# Mutational analysis of a minibinder for a PTS EIIA type-2 domain

The target was a PTS EIIA type-2 domain-containing protein from Bacteria candidate phyla.

Target sequence: MIENYLKGRFKNHLRSREKRQAVKELFETTDQPPPVLQRIYAREREFPTGIGCGVAIPRYLGKEVKEATLSLGLSRGGIEFGTLDRKPVKIIWLLIFPEHERKKYTEILVRLIRLANTEEFRSQVLNVASVEELVELIKDLDR

Starting binder: RDAKRILEILQERLGDQVPEDFTEEAIEEAMRRLPPEGQYRVREFLREAEGRAPSEVPEERAYDAFVFLLAAR

Predicted structure:
Amino acid sequence: MIENYLKGRFKNHLRSREKRQAVKELFETTDQPPPVLQRIYAREREFPTGIGCGVAIPRYLGKEVKEATLSLGLSRGGIEFGTLDRKPVKIIWLLIFPEHERKKYTEILVRLIRLANTEEFRSQVLNVASVEELVELIKDLDR
Amino acid sequence: RDAKRILEILQERLGDQVPEDFTEEAIEEAMRRLPPEGQYRVREFLREAEGRAPSEVPEERAYDAFVFLLAAR
């Protein structure tokens, strides 16, 4: 379940207002190897991960990752991500998985996109006050 | 056609993780729903994959196309 990843990895109020700094702020919620951040930056330059409706999913799947992490950051003012619909991003997921967990990585990615396509999730997530409220919202909407 | 090619690549790289309802028709509809920039990026993916066997297409690029098309549904 997505909610199980988010203890200690939820930034209810991202301080950063710029794409690269926001990704770094989320990366700092993890214990991932420092070179992984540079791979995420390189990937984002080649193929921006803003999928529309205020959501972006920067991500990395690789052999040097030992433990899977998922982080969520919210920016109510929005951050320019180079999205498909040219809208600022308010909901940023950071997904970092070891290569041997590819099937779980893909399952989570599909679930995140499903949540992103859920209008109730997009509106309600911006109103959560705590990780506990976030967990309950995800449990309610992640079929 | 483009949708058939996309589906072949996704099935090779993602296997049973491709949803069963992600048919050629669904992909065509997703392409129409994508904003122009999204359509351009999927077409660029197809250009980069031109002449390659599905197994030769980088997995990362297949995931990129999959995510955009899935989000457009």

All structures and effects on binding described here were computed, not measured.

## Round 1: E37I+V67Y+A71Y

Binder E37 grazed the target's loop around L84, V67 touched target R59, L109 and I113, and A71 met I51 and N117. In silico, the variant looked like a weaker binder, and the starting design remained the template. I37 reached L84, Y67 lay against I51 and I113, and Y71 met G52 and C53. The binder shifted, perhaps to accommodate the two rings.

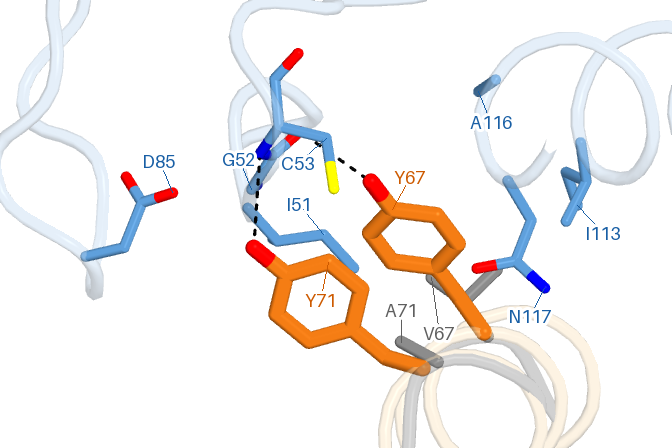
V67Y and A71Y near target I51, G52, C53 and I113, with the old binder overlaid on the new pose (old side chains gray, new orange, target residues blue). These views use one predicted model apiece and draw its polar contacts as dashes; only those that persist from model to model count as bonds in the text.

## Round 2: E48D

E48, in the binder's third helix, had no steady target contact. The variant was predicted to match the template and was not kept. D48 also stayed clear of the target, which probably made the shortening immaterial.

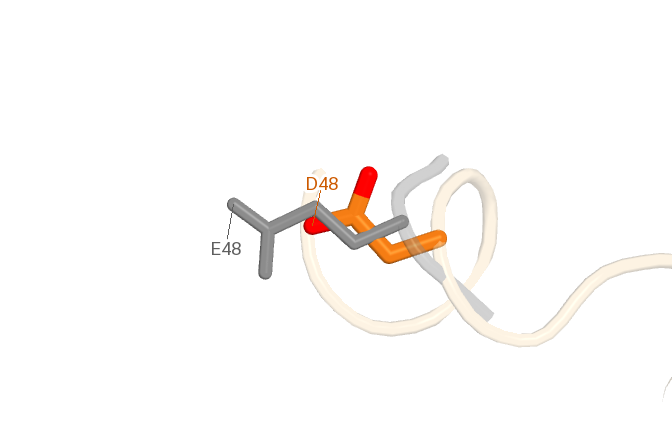
E48D, with no target residue near enough to draw.

## Round 3: Y63E

Y63, in the binder's fourth helix, rested on target Y105, T106 and L109 and hydrogen-bonded to T106. The mutation was judged likely to be neutral for binding and was not adopted. E63 formed salt bridges with target R43 and R59 and a hydrogen bond to Y105, apparently offsetting the loss of the ring.

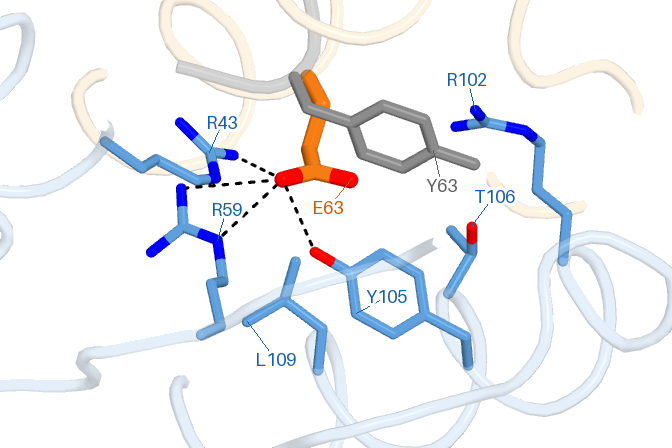
Y63E among target R43, R59, Y105, T106 and L109.

## Round 4: Q17A+R61L+Y63E

Binder Q17 touched target K103 and T106, R61 lay against F47, and Y63 occupied the site beside Y105. Predicted affinity rose, and the variant became the template. A17 retained T106, L61 retained F47, and E63 again paired with both arginines. Since Y63E alone had been neutral, the other mutations probably contributed; leucine may have suited the aromatic F47 while removing a positive charge from an arginine-rich region.

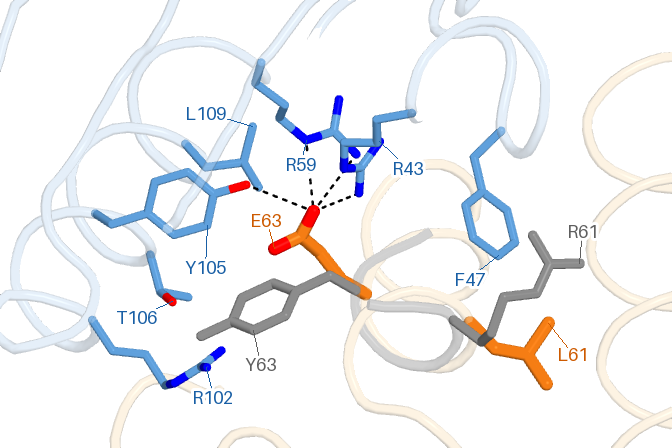
Y63E and R61L with target R43, F47, R59 and Y105.

## Round 5: E44R

E44, in the binder's third helix, made no lasting contact with the target. Checked computationally, the mutation looked like an upgrade and was carried forward. R44 formed a salt bridge with target E46, hydrogen-bonded to its backbone and leaned on F47. Replacing an acid with a long, complementary cation plausibly explained the gain.

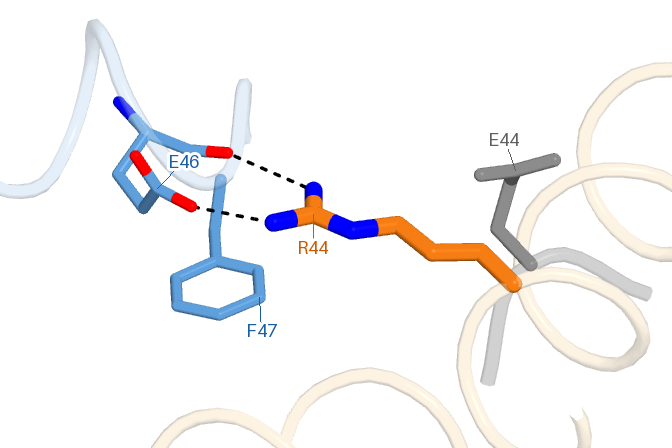
E44R beside target E46 and F47.

## Round 6: A17L+E63F+F68M

Binder A17 touched target T106, E63 bridged R43 and R59, and F68 contacted I51. The set was predicted to underperform the template by a wide margin and was discarded. L17 stayed on T106, M68 moved to L84, and F63 lay against Y105 and T106. Phenylalanine supplied neither salt bridges nor a hydrogen bond, a possible cause that was not isolated.

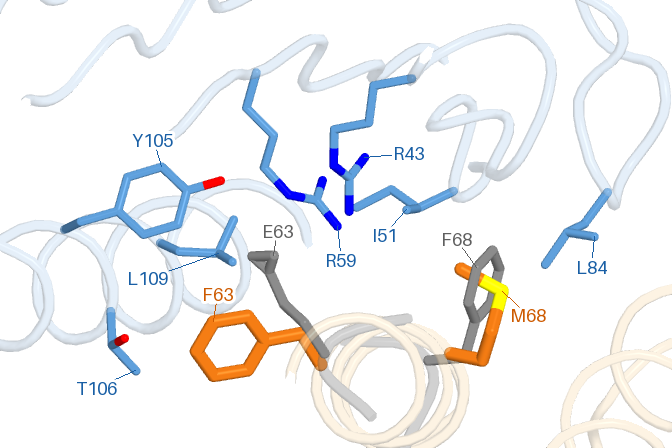
E63F and F68M with target I51, L84, Y105 and T106.

## Round 7: I9V

I9, in the binder's first helix, had no regular partner on the target. The mutation was expected to be neutral, and the template was unchanged. V9 gained no contact, so the missing methyl group presumably mattered little to the interface.

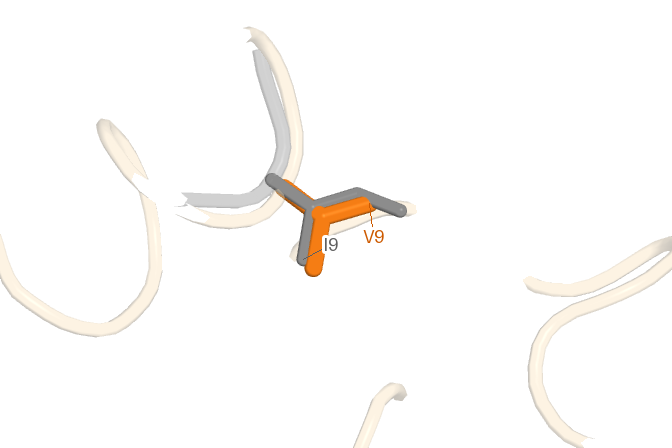
I9V, with no target residue within drawing range.

## Round 8: A17L+R44A+E63F

Binder A17 rested on target T106, R44 engaged E46 and F47, and E63 paired with R43 and R59. Modelled affinity fell, and the set was dropped. In a shifted pose, L17 touched R102 and K103, A44 contacted nothing, and F63 covered Y105, T106 and L109. The added nonpolar contact seemingly failed to repay the salt bridges lost at two positions.

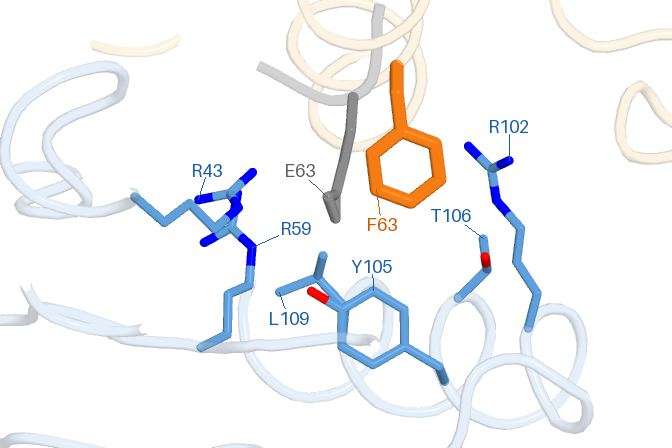
E63F near target R43, R59, Y105, T106 and L109.

## Round 9: A17I+R44K+V67W

Binder A17 met target T106, R44 bridged to E46, and V67 sat against L109 and I113. In silico this was a large downgrade, and the template stood. I17 touched R102, while K44 held no contact despite its charge. W67 lay on T106 and L109, and binder E60 and E63 lost their salt bridges. As with tyrosine earlier, the ring may have been too large for position 67.

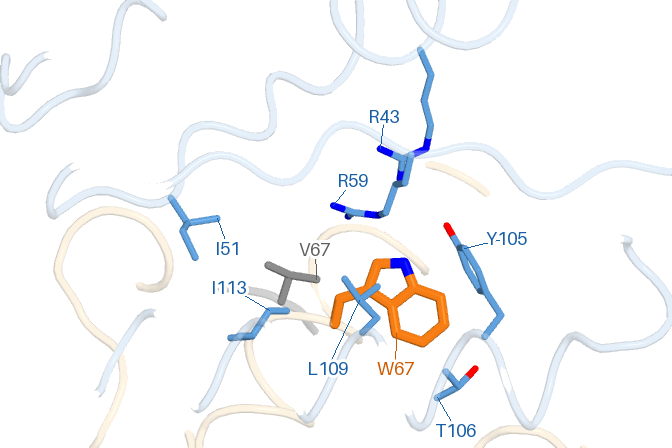
V67W with target T106, L109 and I113.

## Round 10: F22L+R44I+E63D

Binder F22 lay off the interface, R44 engaged target E46 and F47, and E63 contacted R43, R59, Y105 and L109. The variant fell short of the template in the prediction and was set aside. Neither L22 nor I44 held a target contact. D63 preserved the polar bonds but no longer nestled against Y105 and L109. Losses at either 44 or 63 could have been responsible.

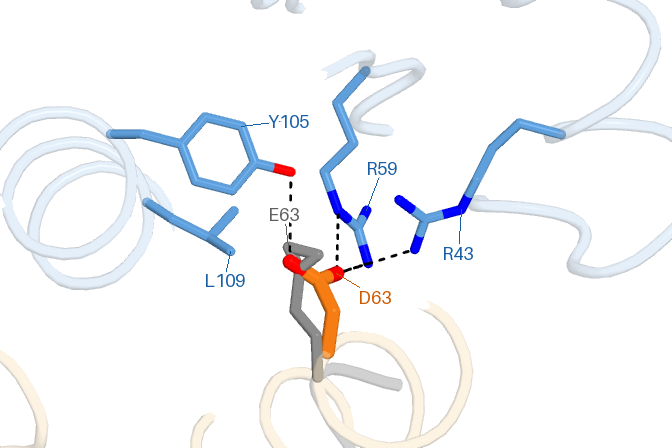
E63D with target R43, R59, Y105 and L109.

## Round 11: R13K+R41H+D64E

Binder R13 had no steady partner, R41 touched target P48 and hydrogen-bonded to its backbone, and D64 adjoined F47. The set was judged likely to be strongly detrimental and was rejected. K13 remained free, and H41 only brushed P48. E64 formed salt bridges with target R43 and R59, but binder E60 lost its own to R43, suggesting that the longer acid competed with its neighbour.

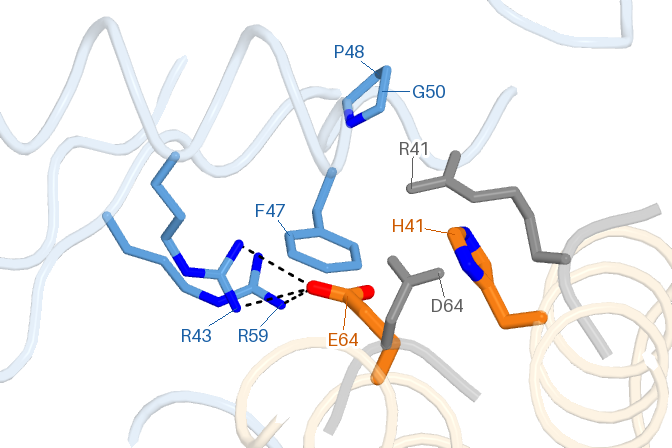
D64E and R41H with target R43, F47, P48 and R59.

## Round 12: F22L+E63Y+F68M

Binder F22 made no target contact, E63 bridged target R43 and R59, and F68 touched I51. Computed affinity went up, and this variant became the template. L22 remained off the interface, Y63 recovered its original contacts, including the hydrogen bond to T106, and M68 met L84. Binder P19 now reached target V110, and D21 paired with R114. These loop contacts may have helped, but no single mutation could be credited.

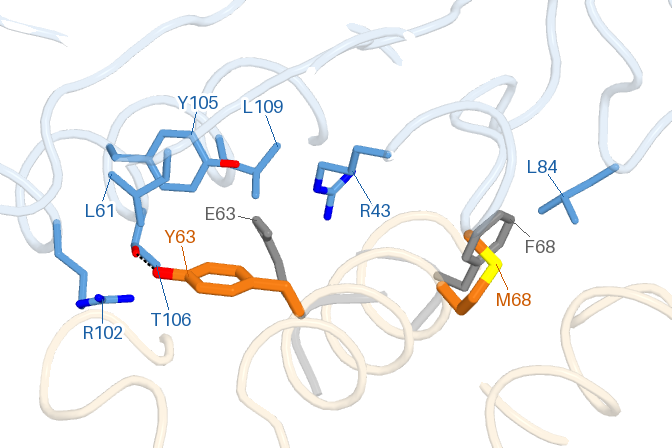
E63Y and F68M with target L84, Y105, T106 and L109.

## Round 13: D16V+R44M+L70E

Binder D16 and R44 formed salt bridges with target K103 and E46, respectively, and L70 lay across V110 and I113. The computation indicated a downgrade, so none of the mutations was kept. V16 and M44 lost their partners, E70 retained V110 but not I113, and the binder shifted. Removing two ion pairs while placing a charge on a hydrophobic patch offered a likely explanation.

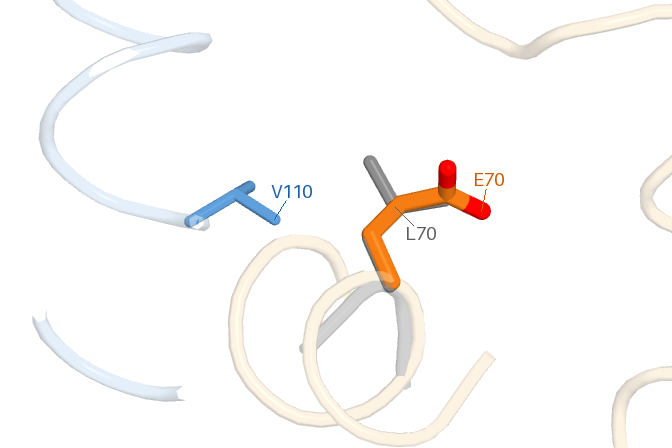
L70E beside target V110, with the old binder overlaid on the new pose.

## Round 14: P19D+E60I+D64P

Binder P19 touched target V110, E60 paired with R43 and contacted F47, and D64 also met F47. The variant was predicted to fare far worse than the template and was discarded. It could not be placed reliably on the target, leaving no contacts to interpret. Proline may have disrupted the fourth helix, and isoleucine could not have sustained the salt bridge.

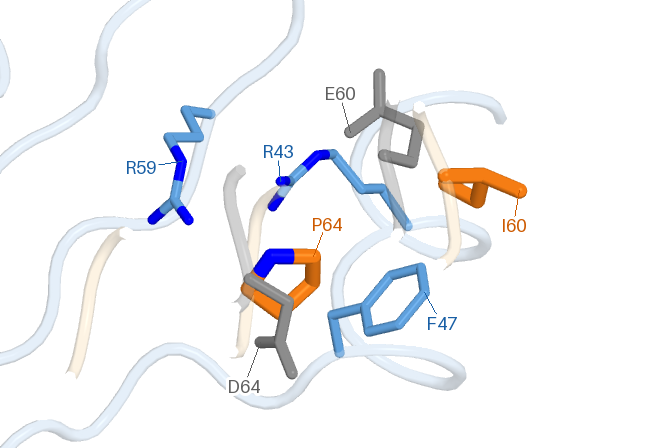
E60I and D64P near target R43, F47 and R59, with the variant overlaid on the template's pose.

## Round 15: E59Y+E60R+L70N

Binder E59 paired with target R102, though close to the like-charged E99; E60 paired with R43, and L70 covered V110 and I113. The set was expected to harm binding severely and was not retained. The modelled binding position was too uncertain to read. Removing two acids from a basic surface, adding a cation and making position 70 polar could all have contributed.

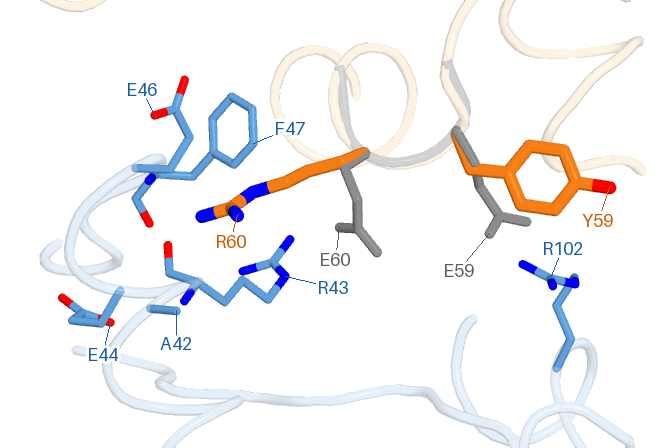
E59Y and E60R near target R43, E46, F47 and R102, with the variant overlaid on the template's pose.

## Round 16: E37R+D64W+A71T

Binder E37 contacted target L84, D64 touched F47, and A71 rested on I51. Predicted affinity declined, and the template was kept. R37 hydrogen-bonded to the backbone of target T83 but approached the like-charged R86. W64 spread over F47 and P48, and T71 stayed on I51. Repulsion, or the loss of the salt bridge from binder D21 to target R114, may have outweighed the new contacts.

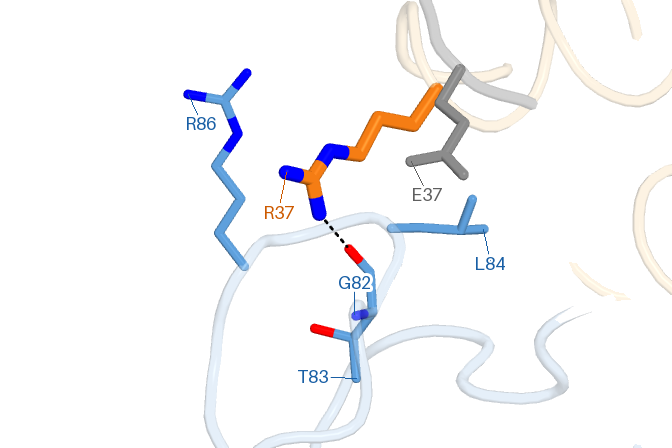
E37R with target G82, T83, L84 and R86.

## Round 17: D64F

Binder D64 lay against target F47, near R59. In silico, the mutation looked like a major downgrade and was rejected. F64 contacted F47 and P48, but binder D16, P19 and D21 lost their partners. The local contacts did not explain so large a penalty, although a short acid may have suited the nearby arginines better.

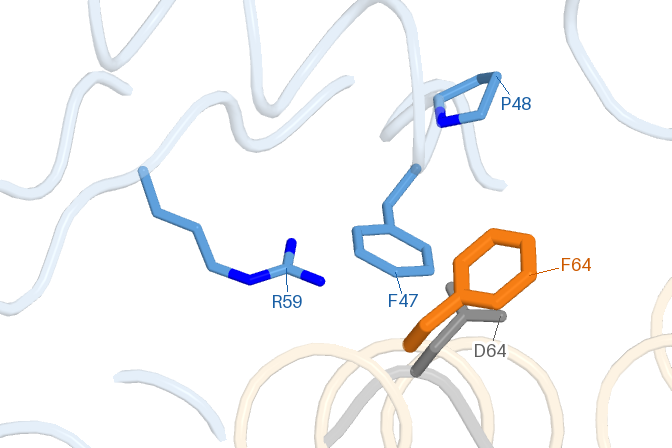
D64F with target F47, P48 and R59.

## Round 18: L70H

Binder L70 spanned target V110 and I113, and its backbone hydrogen-bonded to N117. The variant was predicted to trail the template badly and was dropped. H70 retained only I113, while binder P19, D21 and R73 lost their contacts. A flat, polar ring was probably a poor match for this aliphatic patch.

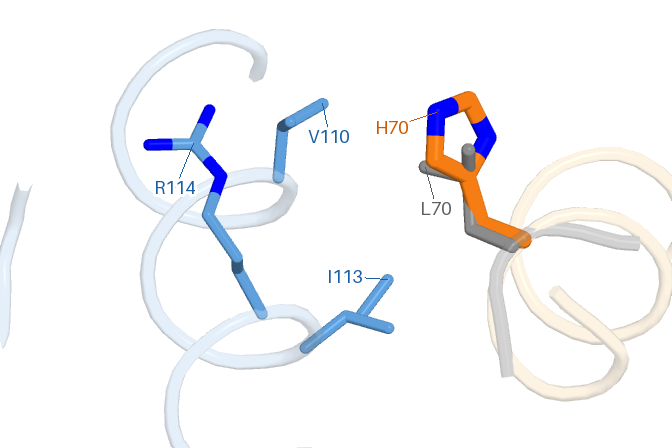
L70H with target V110, I113 and R114.

## Final design and target preferences

The best design came from round 12. It carried Q17A+F22L+E44R+R61L+F68M, had a confidently modelled interface, and was predicted to bind far better than the starting binder.

Final binder: RDAKRILEILQERLGDAVPEDLTEEAIEEAMRRLPPEGQYRVRRFLREAEGRAPSEVPEELAYDAFVMLLAAR

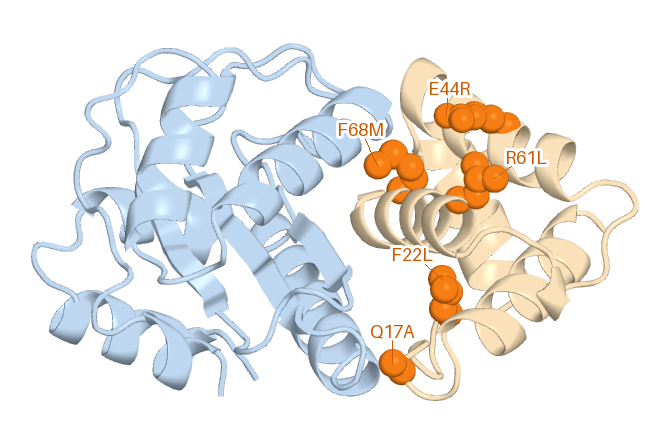
The final complex, with the target pale blue, the binder pale orange, and side chains differing from the start as orange spheres.

The predictions favored an interface built on the binder's fourth helix, with aliphatic V67 and L70 against target L109, V110 and I113, L61 on F47, and a small A71 beside I51. Position 63 accepted tyrosine or glutamate, both able to combine packing with hydrogen bonding. Methionine at 68 met target L84, though its own contribution was unresolved.

Around this core, the models favored complementary charges: binder R44 against target E46, the only gain traced to a single mutation, and binder D16, D21, E59 and E60 against target K103, R114, R102 and R43, respectively. Binder R41 supplied a hydrogen bond to the backbone of target P48.

The clearest changes to avoid were phenylalanine at 64 and histidine at 70, each costly alone in the predictions. Evidence from combined mutations also argued against other replacements of D64, large rings at 67, polar residues at 70, and the loss of R44 or E60.